The starting design is a 124-residue nanobody that sits against a DUF2442 domain-containing protein from Tistrella, mainly through CDR2 and CDR3.

Target sequence: MVMGAPLPRLAEAEPLDGRRVRLLWMSGETAIVDLAPILASRRIYAPLLGNEALFRGLRIAEWGNAIQWDGDLEISAVWLHRAQCMSCN

Starting design: EVQLVESGGGLVQPGGSLRLSCAASGFTFDDYAMGWFRQAPGQEREFVALIDDEGTNADYSDSAKGRFTISRDNAKNTVYLQMNSLKPEDTGVYFCAAVDPFRNLYSLGRYEYWGQGTQVTVSS

The two are predicted to dock like this:
């Protein structure tokens, strides 16, 4: 039985133009991810697509486990890390 | 109907081992991250271990690190907790739970589905 690798954790996140974010991971890795596909995948995220000011107010959760917005909205670091690999090229 | 059914608990002496299983049905198991939580009498339910939906990432509470291993078998819709080097303070009811991996996996309040629990008693 194989133990999983530790969950990825964020050090920083910065909103960019559109619905993109720049991520800095605790590992030192950096990436830019377009969140629009994730935000469109679930109805609960619709306010983030429609309200740029709300989107730009993102912050990282304590311990870097997620990015969060007002209104109890969040995307886990696991999904963000996965999304940066899927958005390659 | 969603069900999570824990099994494998029991009475064991300190230093012993147990393997808990949690069989899932009624939802798309592969789409969920899973966690194990425990509750001792008179205490709040506490995080023990978690594993992401693909089984590639896992984490543990400080008390579980090095002694417990979480794993999952998506073909069998089952999550496991291998518990080694058990101590009396590990005594409690152990619950498995499922959470949308978009959520913060460490937050107990995000877990959508819960099992009924299996008793683990570590007693000399």

Nothing here has been assayed; all structures and effects on binding are model predictions. Numbering is sequential along each chain and follows no antibody scheme.

CDR2 pairs backbone to backbone with the target's N-terminal loop at A5, while binder D52, D53 and E54 form salt bridges with target R82. In CDR3, F102 nestles among target I38, R42, Y45 and W79. Binder D100 pairs with target R42, and binder R103 and R110 with target D72 and E74. The framework rests against target M1 and M3. Each mutant is built on the best design so far, the incumbent, and compared with it.

The first mutant, A58L with R103H, is predicted to be affinity-neutral. In CDR2, L58 keeps alanine's contacts with target G4 and A5 and adds a backbone hydrogen bond to L7. In CDR3, H103 trades salt bridges with target D72 and E74 for a hydrogen bond to E74. The framework contacts also disappear. Gains and losses may cancel, and the starting design stays.

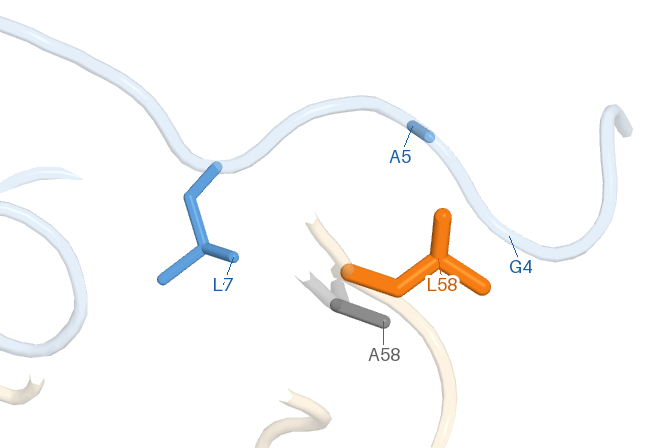
A58L beside target G4, A5 and L7, with the old side chain gray, the new one orange and target residues blue. Here and below, any dashes link polar atoms that lie close in one sampled model; the discussion ignores those that don't recur across predictions.

The F102N variant's predicted binding underperforms the incumbent's. Phenylalanine at this CDR3 position lies against target I38, R42, Y45 and W79 and pairs with the S76 backbone, whereas asparagine cannot be placed reliably. A small polar amide probably suits this largely hydrophobic pocket poorly. F102 is retained.

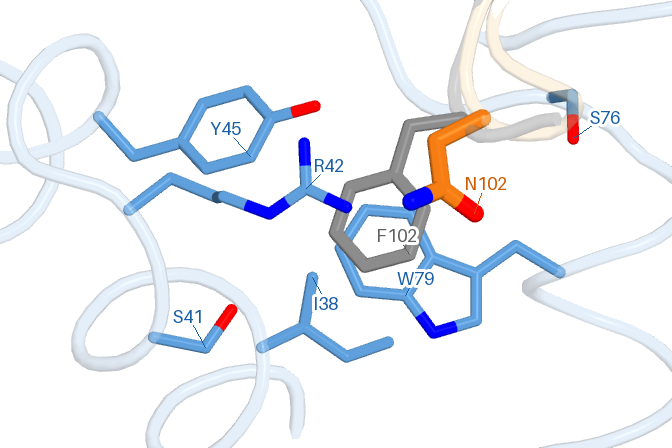
F102N with target I38, R42, Y45, S76 and W79.

Relative to the incumbent, N57F is expected to make a better binder. In CDR2, asparagine hydrogen-bonds to the backbone of target A5 and P6 and touches L7. Phenylalanine gives up those bonds but reaches A5, L7, P8, V78 and H81, spanning the target's loop and helix. Burying this mostly nonpolar surface plausibly outweighs the lost bonds. N57F is carried forward.

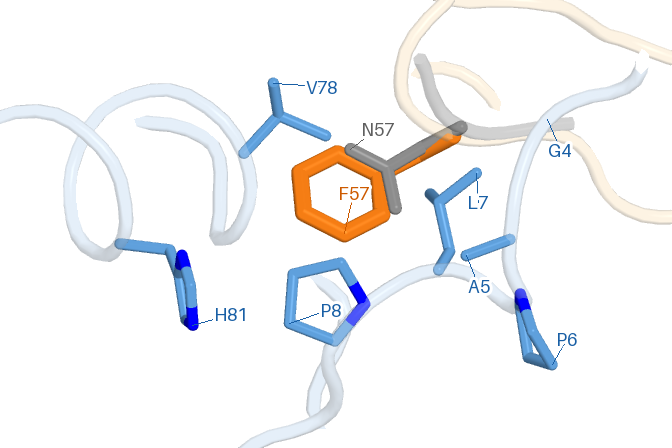
N57F with target A5, P6, L7, P8, V78 and H81.

Mutant D59Q is classed by prediction as affinity-reducing. This CDR2 aspartate only grazes target L7, while glutamine lies against it and hydrogen-bonds to its backbone. The added contacts do not explain the decline, and D59 stays.

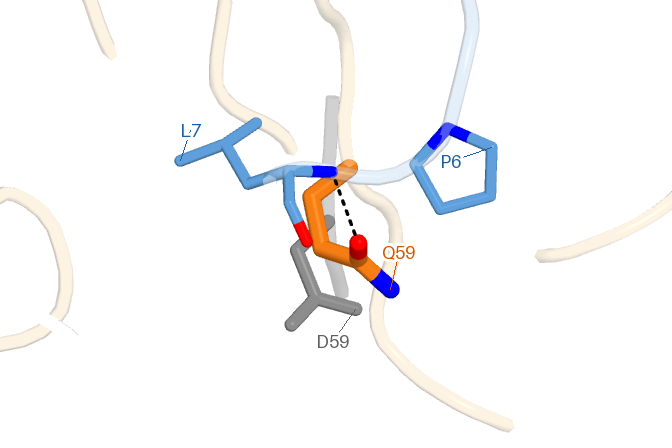
D59Q beside target P6 and L7.

With D52W and P101L together, modelled binding falls far below the incumbent's. In CDR2, D52 touches target V78 and forms a salt bridge with R82; in CDR3, P101 touches target W79 and hydrogen-bonds through its backbone to S76. Neither replacement has a dependable modelled position. Lost charge, added bulk or a loosened loop could each be responsible, and both substitutions are dropped.

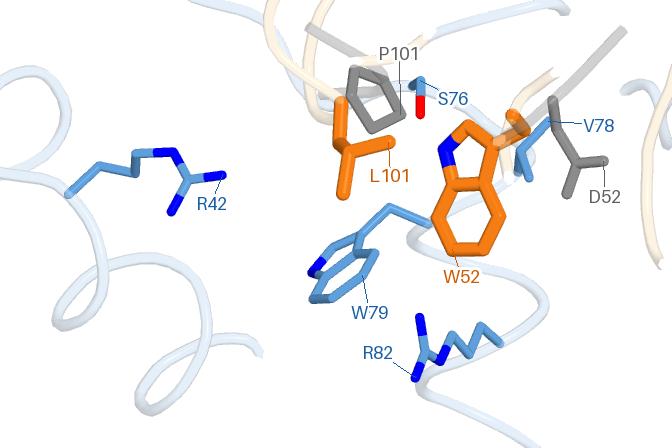
D52W and P101L with target R42, S76, V78, W79 and R82.

Against the incumbent, Y106K makes a far better predicted binder. Lysine touches the same target residues as this CDR3 tyrosine, L7 and N65. Elsewhere, binder D59 settles against target L7, and binder N104 against target N65 and A66. The flexible, positive side chain may let its neighbours seat more closely, though the contacts hardly explain so large a gain. Y106K joins the incumbent.

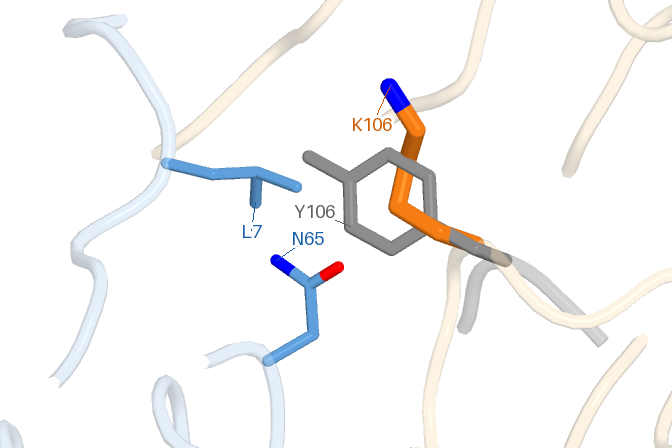
Y106K beside target L7 and N65.

For mutant T56I, the computed classification is affinity-neutral. Either residue at this CDR2 position makes a backbone hydrogen bond with target A5, an interaction that should depend little on the side chain. T56 stays.

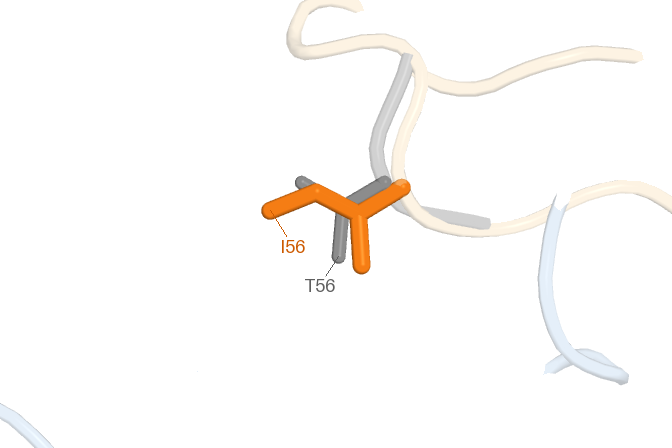
T56I, with no target residue near enough to draw.

The L50M variant's expected binding trails the incumbent's. Both CDR2 side chains touch target L7. Binder R72 gains a backbone bond with target V2 and binder L105 meets target V78, while binder N104 leaves target N65. Methionine's greater flexibility may carry a cost, but these mixed changes give no clear cause. L50 is kept.

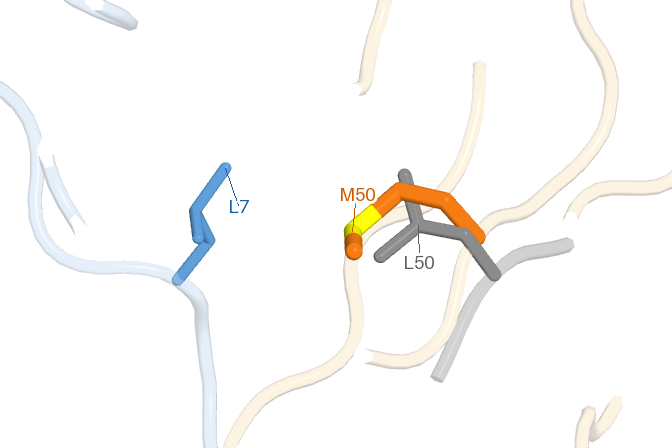
L50M beside target L7.

Relative to the incumbent, D52Y with T56Y is predicted to make a far poorer binder. The original CDR2 residues engage target V78 and R82 (from D52) and A5 (from T56); where the tyrosines would sit is uncertain. This is another large loss involving D52, which casts suspicion on removing its salt bridge, although neither pair isolates that change. The incumbent stands.

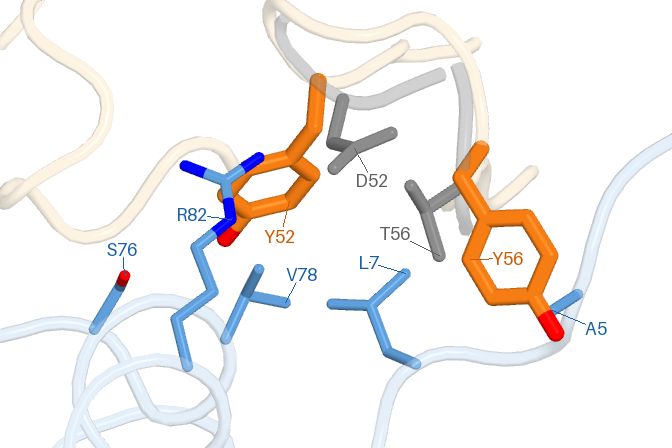
D52Y and T56Y with target A5, L7, S76, V78 and R82.

Mutant F102L is computed to be affinity-neutral. Leucine keeps target R42, W79 and the S76 backbone bond but no longer reaches I38 or Y45. Contacts of binder L50 with target L7 and binder N104 with target N65 also lapse. Set beside F102N, this suggests that the pocket needs hydrophobic bulk more than an aromatic ring. F102 remains.

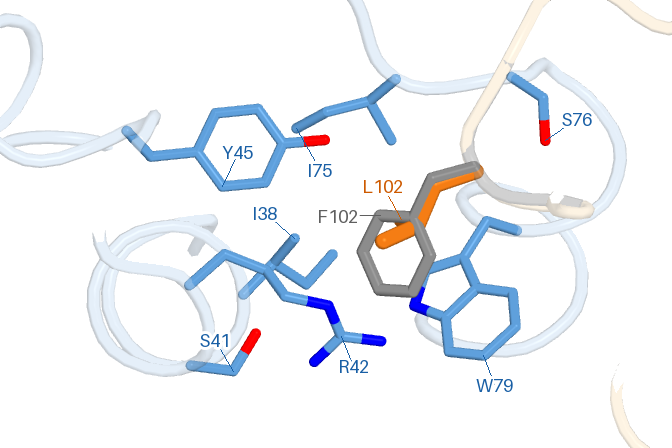
F102L with target I38, R42, Y45, S76 and W79.

The variant carrying E54Y and N104D outperforms the incumbent in predicted binding. In CDR2, Y54 still lies against target R82 but loses the salt bridge. In CDR3, D104 keeps its backbone bond to target E74, loses contact with N65 and A66, and brings a negative charge near E74. Binder R110 also loses its bridge to target D72. These contacts do not explain the gain, and this mutant cannot apportion the credit. Both substitutions are carried forward.

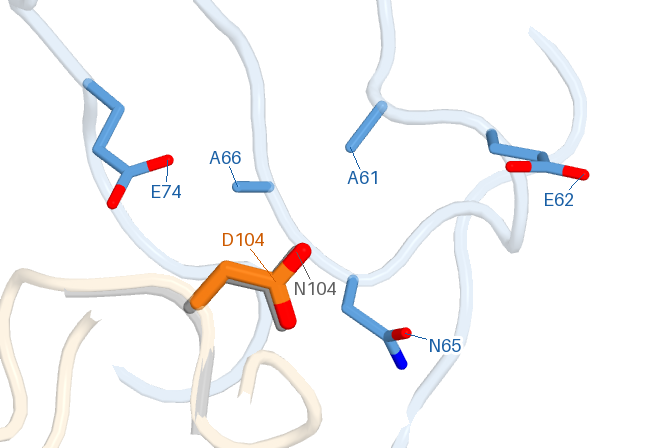
N104D with target N65, A66 and E74.

Tried on this new incumbent, T56I is expected to make an equivalent binder. The backbone bond to target A5 again survives the change of side chain, and threonine again stays.

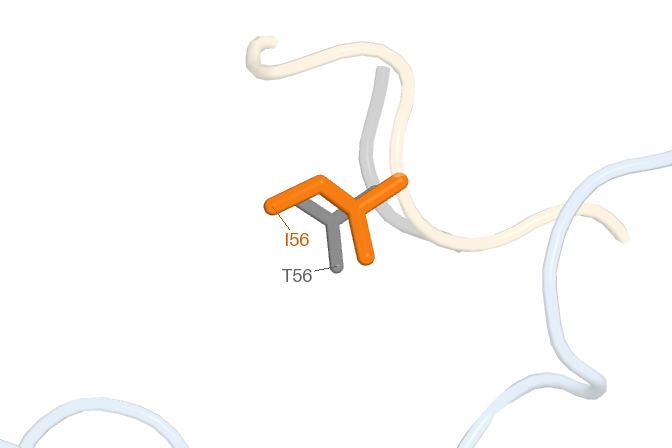
T56I, with no target residue within drawing range.

The mutant combining T56I with the reversion D104N is predicted to be affinity-reducing. Binder position 56 keeps its backbone bond, N104 regains target N65 and A66, and binder R110 recovers its bridge to target D72. Because T56I alone is neutral here, the loss points to D104N, even though the restored contacts look favorable. The incumbent keeps T56 and D104.

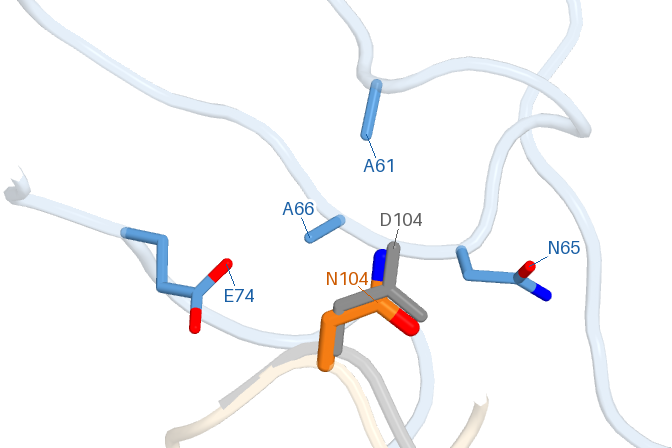
D104N with target A61, N65, A66 and E74.

The D52Q variant's modelled binding falls far short of the incumbent's. Glutamine still touches target V78, as binder L105 now does, but the salt bridge to target R82 is gone. This substitution isolates position 52, and the likeliest reading, consistent with the tryptophan and tyrosine mutants, is that its negative charge matters greatly. D52 is retained.

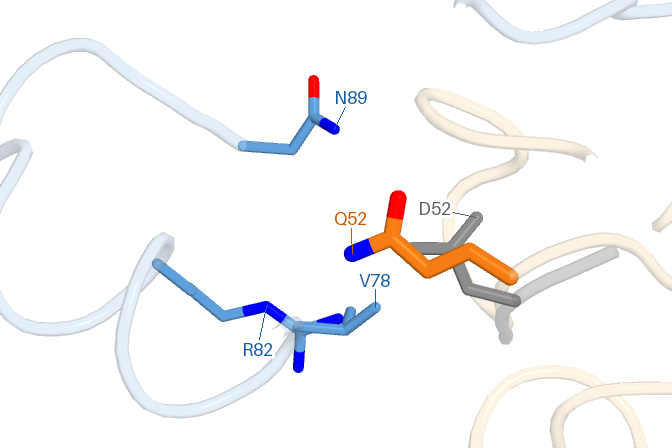
D52Q with target V78, R82 and N89.

Compared with the incumbent, A58S gives an equivalent predicted binder. Serine swaps alanine's packing against target G4 for a hydrogen bond to that residue's backbone, and the pairing with target A5 and L7 persists. The main chain seems to do most of the work here. A58 stays.

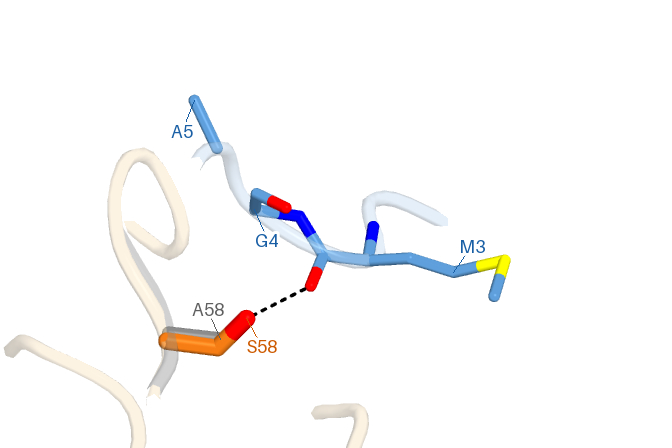
A58S beside target M3, G4 and A5.

For the mutant with D30S and S107I, the predicted class is affinity-neutral. Neither position 30 in CDR1 nor 107 in CDR3 makes lasting contact with the target, before or after, which probably explains the indifference. Neither substitution is adopted.

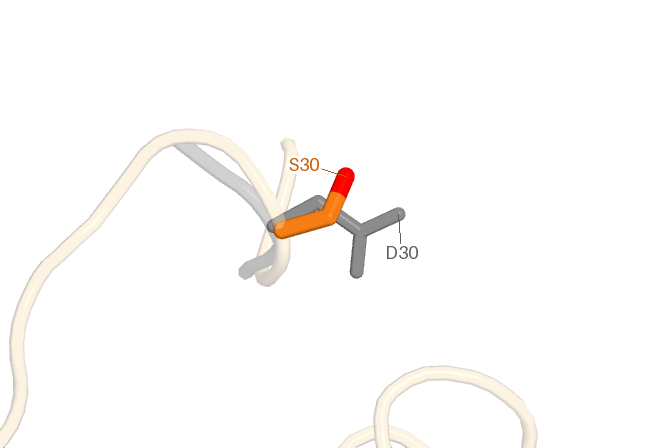
D30S, with no target residue close enough to show.

The best design overall carries E54Y, N57F, N104D and Y106K. It is predicted to bind far better than the start, with a confidently modelled interface.

Final design: EVQLVESGGGLVQPGGSLRLSCAASGFTFDDYAMGWFRQAPGQEREFVALIDDYGTFADYSDSAKGRFTISRDNAKNTVYLQMNSLKPEDTGVYFCAAVDPFRDLKSLGRYEYWGQGTQVTVSS

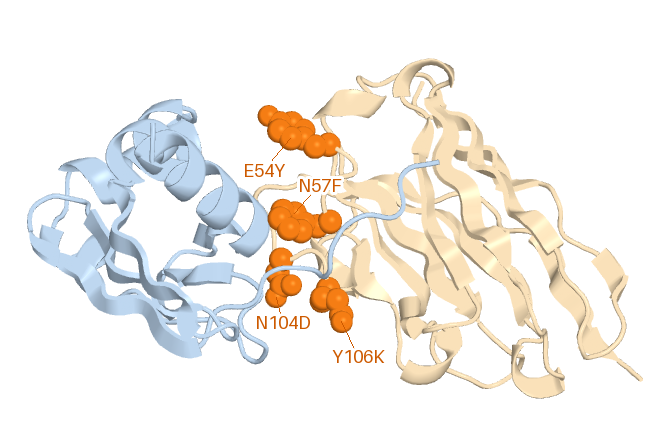
The whole final complex, with the target pale blue, the binder pale orange and side chains that differ from the start as orange spheres.

Against this target, the predictions favor a CDR2 with aspartate at 52 facing target R82, and phenylalanine at 57 covering the surface around target L7, P8 and V78. Binder positions 56 and 58 pair with the target's N-terminal backbone and tolerate modest side-chain changes. In CDR3, they favor a hydrophobic residue at 102, either phenylalanine or leucine, lysine over tyrosine at 106, and apparently aspartate over asparagine at 104. Tyrosine at 54 is compatible, though its own contribution is untested.

The predictions argue against replacing binder D52 with an uncharged residue, putting a small polar residue at 102, or introducing L50M or D59Q. They also caution against choosing by contacts alone, since at binder positions 59 and 104 the residue that touches more of the target gives the weaker predicted binder.